# A minibinder for an antibiotic biosynthesis monooxygenase

A lone arginine stands out in this site on an antibiotic biosynthesis monooxygenase from Pseudomonadota. Every other charged residue there is acidic, and among them lies a patch of phenylalanines and leucines. The binder is a helical miniprotein of 85 residues. All structures and binding effects here are computed predictions, with no experimental measurement behind them.

Target sequence: MTELTNIAFIRALPGKSLELGRELCALVTPTREEEGCIGYEVHQSGDDPDIWFLYENWRSAEDMEAHFDTPHFAAFSERAEMLVEGELTLHRFMRYSDVKVIEARGCAA

Starting binder: MPIPTQSEFIASLEGMSAEEAVEAMNERGKVLKNESLQHGLVAQFAKRQSRERLIELRDALAKHPNSRKNQLLIILRNRVERKLQ

Co-folded model of the target and the binder:
Amino acid sequence: MTELTNIAFIRALPGKSLELGRELCALVTPTREEEGCIGYEVHQSGDDPDIWFLYENWRSAEDMEAHFDTPHFAAFSERAEMLVEGELTLHRFMRYSDVKVIEARGCAA
Amino acid sequence: MPIPTQSEFIASLEGMSAEEAVEAMNERGKVLKNESLQHGLVAQFAKRQSRERLIELRDALAKHPNSRKNQLLIILRNRVERKLQ
């Protein structure tokens, strides 16, 4: 399994930033309790208070997919659609700094 | 017309054929452009489906012209296929 970093930038609808922030923060504790969650951080932009930044570290892509099945994500998803503006694309990265080179498994075939 | 909530939208798909449900998802994917919320919607919808219904959805998605172009349909197809494995 390969560790995964997910980055998301979320814009609140006008007048909804504080409510969005509360909903995002409510995700933090239950998400960190998921077995596959290495880290989960919510940030508000210092330049534009309507912009929120999520920095997430997952044990695997499969564990990130499991996150979307959780009751806490379902509850967030139900409420967040009325709070967020516009398009959001998830940006998934594999950490590359300080990664030891792993030799390809020798193939007998 | 107001955009339905996730729960309202999922409930509206009950009783539809698989082809109709896929078309409704295609239309939803034209307005729901938040990928995290797309994953949440699909996860909750797929969780409710019987294996027979998942098979019908897989087949309907295979025929739909936007199943590789509409992000919500792509997410739905991937989830349905994983649940059938």
């Amino acid at each position: 399994m390969t560790e995964l970093t997910n980055i998301a930038f979320i814009r609140a609808l006008p007048g909804k930033s504080l409510e969005l922030g509360r909903e995002l923060c409510a995700l933090v504790t239950p998400t960190r309790e998921e077995e596959g969650c290495i880290g989960y951080e919510v940030h508000q932009s210092g330049d534009d208070p309507d912009i929120w930044f999520l920095y997430e570290n997952w044990r695997s892509a499969e564990d990130m997919e499991a996150h979307f099945d959780t009751p806490h994500f379902a509850a967030f998803s139900e409420r967040a659609e009325m709070l967020v503006e516009g398009e959001l694309t998830l940006h998934r990265f594999m950490r590359y700094s300080d990664v030891k080179v792993i030799e390809a498994r020798g193939c007998a075939a | 017309m107001p955009i339905p909530t996730q729960s309202e939208f999922i409930a509206s798909l009950e009783g539809m054929s698989a082809e109709e449900a896929v078309e409704a998802m295609n239309e939803r994917g034209k307005v729901l452009k938040n990928e995290s919320l797309q994953h949440g919607l699909v996860a909750q919808f797929a969780k409710r489906q019987s294996r027979e219904r998942l098979i019908e959805l897989r087949d309907a998605l295979a025929k739909h012209p936007n199943s590789r172009k509409n992000q919500l349909l792509i997410i739905l197809r991937n989830r349905v296929e994983r649940k059938l494995q």

Each round places one or more mutations in the template, meaning the best design so far, and compares the variant with it. The starting binder is the first template.

## The helical face and its surroundings

Round 1 is E52→A, in binder helix 4, where the glutamate has no steady contact with the target. Predicted binding is essentially unchanged, so the template stays. The alanine makes no contact either, and the position seems too remote for its charge to matter.

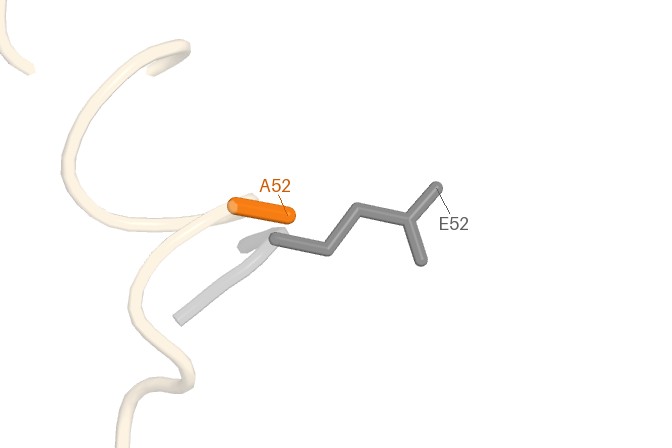
E52→A, with no target residue near enough to draw; close-ups show the old side chain in gray, the new one in orange and target residues in blue. Only one of the repeated predictions is pictured each time, with dashes for its possible hydrogen bonds; the text counts only contacts that most of the models share.

Round 2 is Q44→Y, in binder helix 3, where the glutamine rests against the target's A74. The modelled effect on binding is unfavorable, and the mutation is dropped. Tyrosine rests against the same alanine and finds no new partner. The contacts do not explain the loss, though a rigid ring may fit here less easily than a flexible amide.

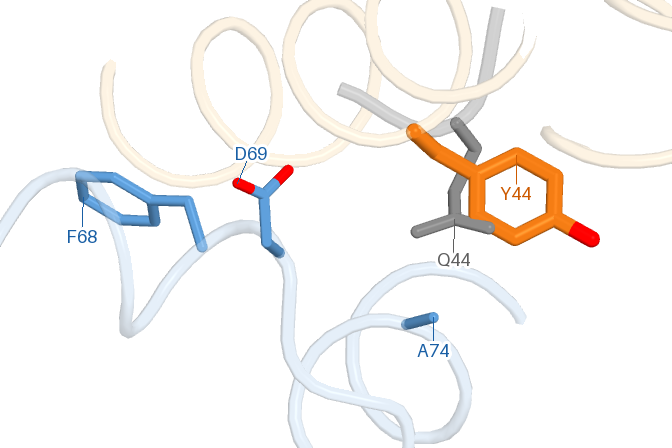
Q44→Y beside target residues F68, D69 and A74.

Round 3 is R28→K + L37→A. In binder helix 2, R28 forms a salt bridge with the target's E81, while L37 in helix 3 lies against the target's S77, A80 and E81. With both mutations made, the binder is expected to bind about equally well, and neither is kept. Lysine preserves the salt bridge, but alanine only grazes S77. Unless the two effects cancel, the leucine's packing appears to contribute little.

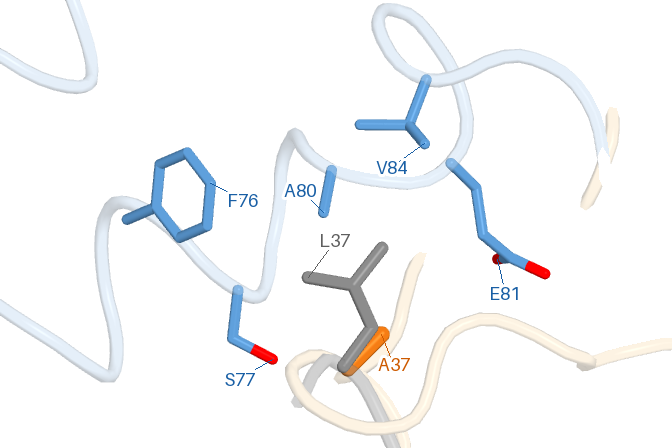
L37→A with target residues F76, S77, A80, E81 and V84.

## The target backbone from E87 to R92

Round 4 is E35→A, in binder helix 3. E35 makes a backbone-to-backbone hydrogen bond with the target's L88. It also lies against L90, hydrogen-bonds to that residue's backbone and forms a salt bridge with R92. Placed in the template, the alanine shifts predicted binding sharply for the worse and is discarded. The variant has no reliable docked position. Alanine can still offer its backbone, so the loss probably comes from the missing side chain.

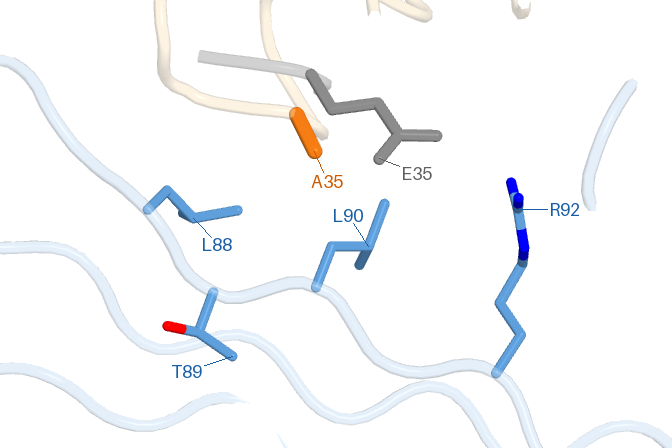
E35→A next to target residues L88, T89, L90 and R92.

Round 5 is K33→S + E35→L. K33, in the binder loop before helix 3, leans on the target's E87 and pairs its backbone with L88, just ahead of E35's contacts with L88, L90 and R92. Against the template, the pair is predicted to lose heavily on binding, and it is set aside. The complex cannot be modelled with confidence. Leucine cannot form a salt bridge and serine removes a positive charge near E87, but this round cannot divide the blame.

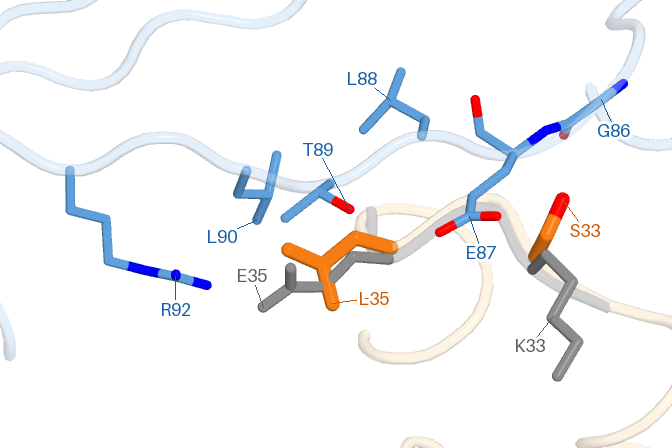
K33→S + E35→L laid onto the template's pose, with target residues G86, E87, L88, T89, L90 and R92.

Round 6 is E35→K, which reverses the charge of the binder residue that meets the target's L90 and R92. The computed verdict is much weaker binding, so the glutamate stays. No dependable binding geometry emerges. A lysine would face the like charge of R92, although the alanine result suggests that losing glutamate is damaging enough without repulsion.

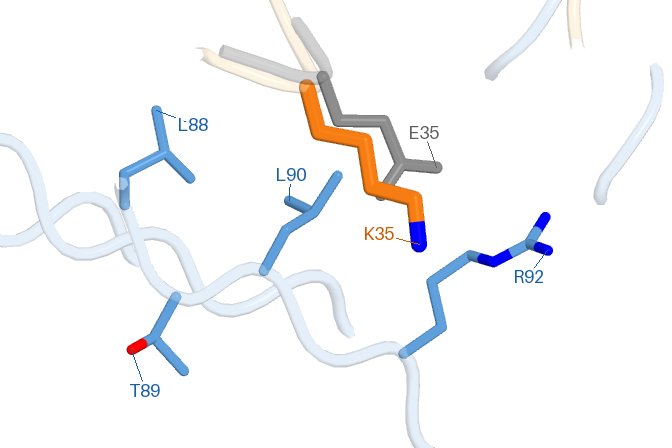
E35→K with target residues L88, T89, L90 and R92.

## The flanks of the interface

Round 7 is I3→V, in the binder's N-terminal loop, where isoleucine has no lasting contact with the target. The predicted effect on binding is about nil, and the template is retained. Valine just brushes the target's E81, and such a glancing contact between a hydrocarbon and an acidic residue probably offers little.

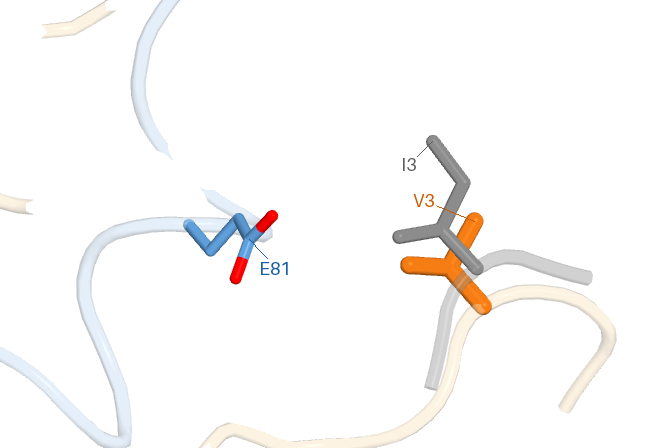
I3→V near the target's E81.

Round 8 is R82→Q, in binder helix 5. The arginine lies along the target's E65 and forms a salt bridge with it. With glutamine there, the binder should bind about as well according to the model, and the mutation is not adopted. The salt bridge is gone and only a light touch on E65 remains. Water competes strongly for exposed charges, which may be why this pairing is dispensable.

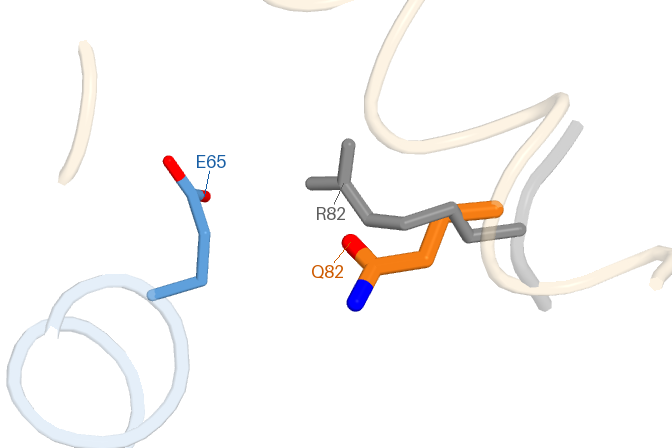
R82→Q beside the target's E65.

## The contact with L90 and R92

Round 9 is E35→L alone, replacing the binder glutamate that bonds to the target's L88, L90 and R92. In the template, it moves computed binding far in the unfavorable direction and is rejected. The binder again lacks a trustworthy placement. The loss in round 5 therefore does not require K33→S, and a hydrophobic side chain beside L90 seems no substitute for the polar contacts.

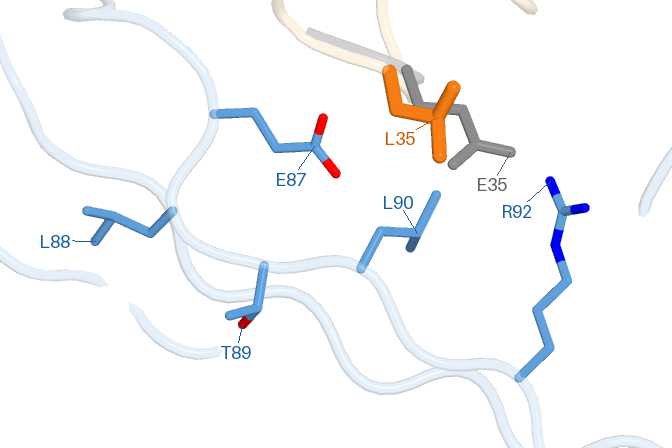
E35→L with target residues E87, L88, T89, L90 and R92.

Round 10 is E35→F, putting an aromatic ring where the binder's glutamate lies on L90 and pairs with R92. It is expected to lose to the template on binding by a wide margin, and it is not kept. The model cannot settle on a complex. Aromatic rings can stack with arginine, but here that possibility apparently does not make up for the carboxylate.

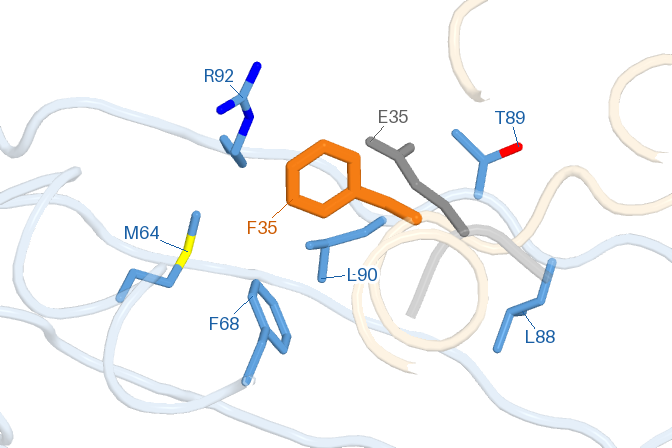
E35→F with target residues M64, F68, L88, T89, L90 and R92.

Round 11 is E35→D, which keeps the charge facing the target's R92 and shortens the side chain along L90 by one methylene. Predicted binding is greatly weakened, and the template stands. Even this conservative mutation leaves the docking uncertain, so charge alone is insufficient. Glutamate probably has the reach to engage both R92 and the L90 backbone, which would explain why every replacement tried fares so poorly.

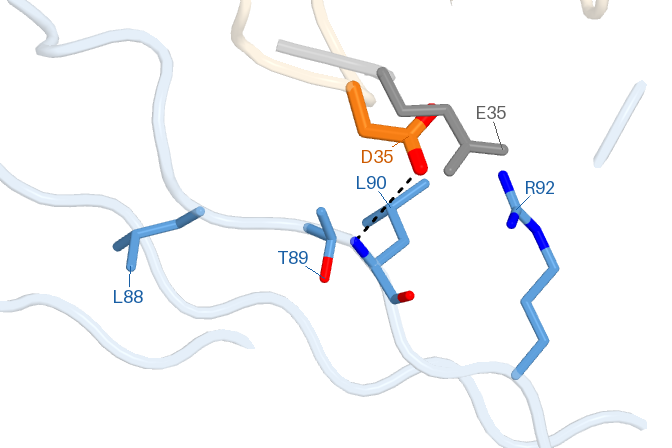
E35→D with target residues L88, T89, L90 and R92.

## The phenylalanine patch and the binder's N terminus

Round 12 is S36→W + A43→K, both in binder helix 3. S36 only skims the target's F68, F73, L88 and L90, and A43 sits against F68 and D69. The modelled effect on binding is strongly unfavorable, and both are dropped. There is no credible complex to inspect. Tryptophan may be too large for the space, or lysine may crowd F68, and the two cannot be separated here.

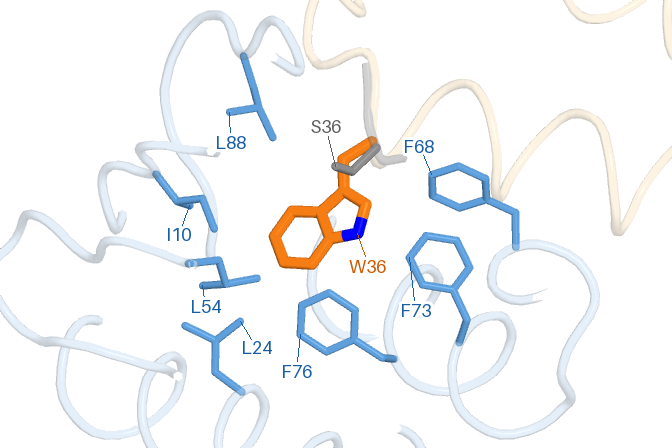
S36→W among target residues I10, L24, L54, F68, F73, F76 and L88.

Round 13 is I3→L, at the N-terminal binder position that makes no steady target contact. If it is made, the binder is predicted to bind equally well, so the template is left alone. Leucine also stays clear of the target. Together with round 7, this suggests that the shape of the aliphatic side chain matters little here.

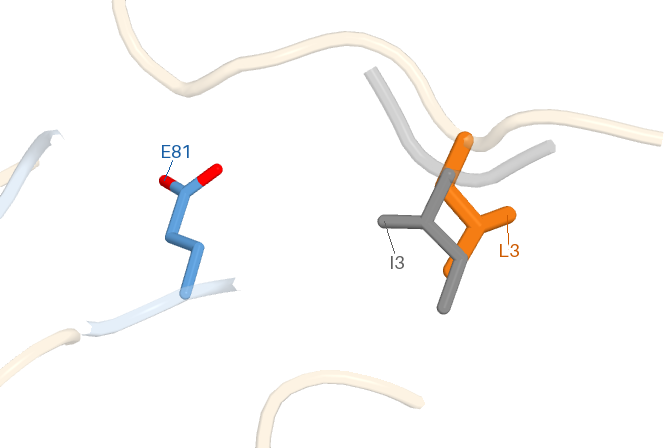
I3→L near the target's E81.

Round 14 is G40→N + R79→A. G40, in binder helix 3, lightly touches the target's F68, F73 and S77, while R79 in helix 5 forms salt bridges with E65 and D69. In the template, the pair shifts predicted binding steeply downward and is discarded. The binder's position becomes uncertain. Asparagine adds polar bulk where the helix passes close to aromatic rings, and alanine cannot form the salt bridges, so either mutation could be responsible.

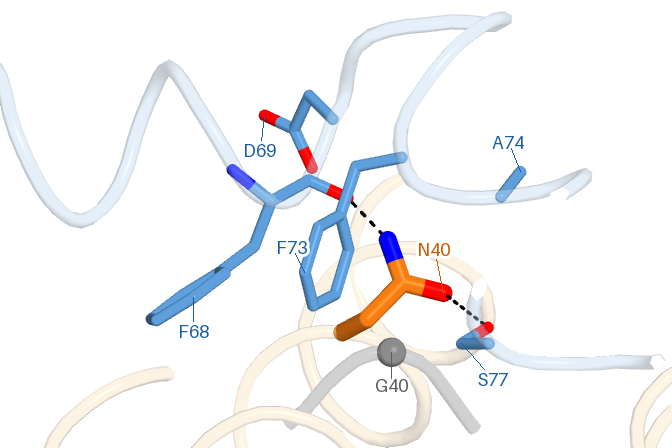
G40→N with target residues F68, D69, F73, A74 and S77.

Round 15 is M1→G + S36→L. The binder's M1 has no steady target contact, and S36 barely reaches the target's F68, F73, L88 and L90. The pair is predicted to win on binding and becomes the new template. G1 remains free, whereas L36 nestles against F73, F76 and L90. Elsewhere, the binder's R82 gains a salt bridge with E62, and its L32 loses contact with E81. Filling a hydrophobic hollow with leucine in place of a small polar serine is the likely benefit, although neither mutation is tested alone.

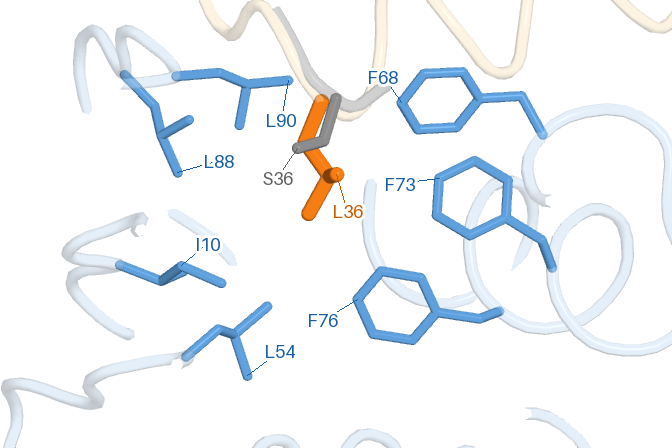
S36→L among target residues I10, L54, F68, F73, F76, L88 and L90.

## The acidic rim

Round 16 is R79→K, in binder helix 5. In the current template, the arginine lies against the target's E65, hydrogen-bonds to its backbone and forms a salt bridge with D69. Computed binding improves, and K79 joins the template. Lysine forms salt bridges with both E65 and D69, perhaps because its compact charged tip fits well between them. The binder also loses T5's hydrogen bond and S7's backbone hydrogen bond to E78, along with A43's contact with D69, so the contacts explain the gain only in part.

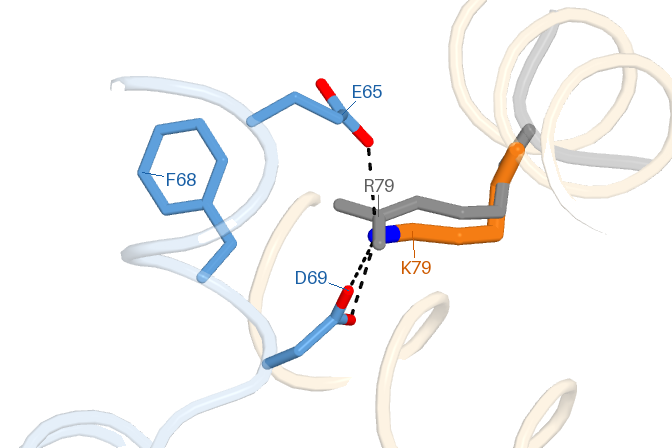
R79→K with target residues E65, F68 and D69.

Round 17 is P4→L, in the binder's N-terminal loop, where proline has no stable target contact. The expected effect on binding is neutral, and the mutation is not carried forward. Leucine finds no steady partner either, and releasing the proline's backbone constraint seems to matter little by itself.

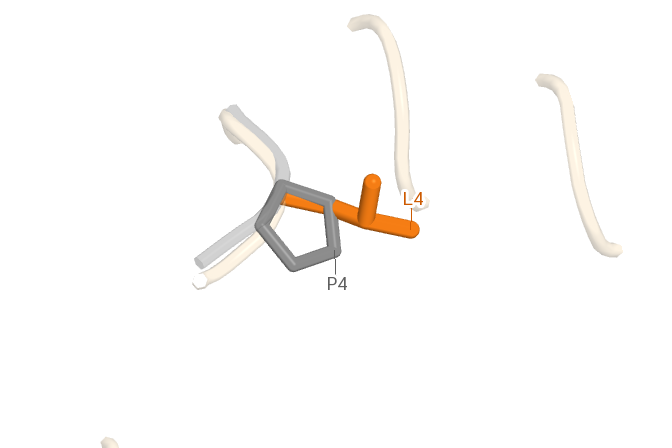
P4→L, with no target residue close enough to draw.

Round 18 is I3→L + P4→L + L32→Q. All are binder loop residues, and none holds a steady target contact in the current template. With these mutations, the binder is predicted to bind better, and all three are kept. Q32 hydrogen-bonds to the target's E81, L4 grazes E81 and L3 remains free. The binder's Q6 also packs against S77 and E78, and S7 regains its backbone hydrogen bond to E78. An amide suits a neighboring carboxylate better than leucine does, and the other two mutations were neutral singly. L32→Q is thus the plausible source of the gain, but a combined effect cannot be excluded.

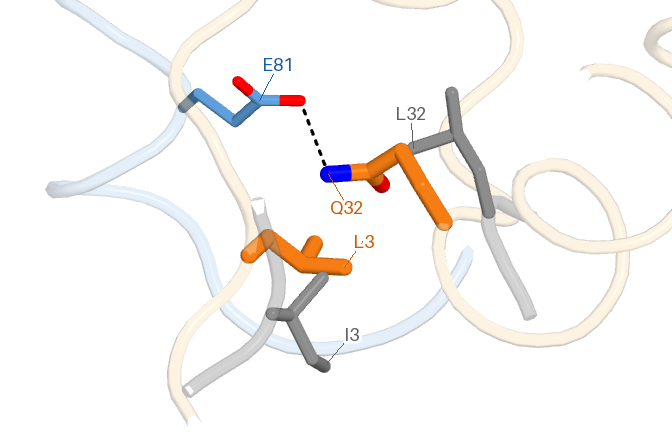
L32→Q and I3→L near the target's E81.

## What the site favors

The best design is the product of round 18, carrying M1→G + I3→L + P4→L + L32→Q + S36→L + R79→K. It is predicted to bind far better than the starting binder, and its interface is modelled with confidence.

Final binder: GPLLTQSEFIASLEGMSAEEAVEAMNERGKVQKNELLQHGLVAQFAKRQSRERLIELRDALAKHPNSRKNQLLIILRNKVERKLQ

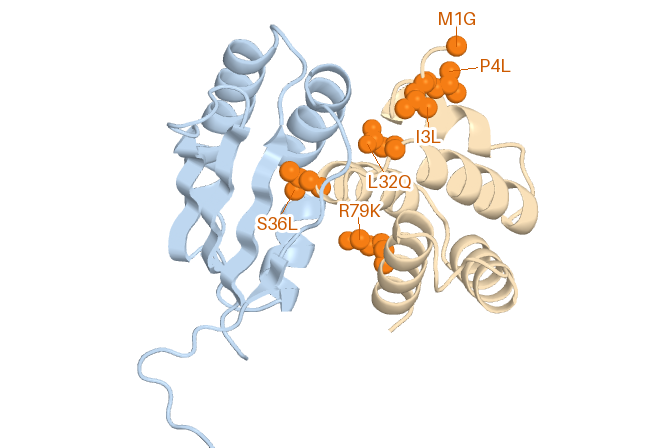
The whole final complex, with the target in pale blue, the binder in pale orange and side chains that differ from the start as orange spheres.

Above all, the predictions favor glutamate at binder position 35, reaching the target's R92 and L90 while the backbone at 33 and 35 pairs with L88. Next door, they favor a medium hydrophobic side chain, leucine at 36, against F73, F76 and L90. The acidic rim appears to suit lysine at 79, between E65 and D69, and a hydrogen-bond donor such as glutamine at 32, beside E81. The preferences at 32 and 36 are inferred from combined mutations. Binder positions 3, 4, 52 and 82 tolerate the substitutions tried, as do 28 and 37 when changed together.

The predictions argue against replacing E35, even with aspartate, and against tyrosine at 44. The pairs S36→W + A43→K and G40→N + R79→A are also best avoided. Until those mutations are separated, the cautious choice is to keep positions 40 and 43 small, position 36 moderate in size and position 79 positively charged.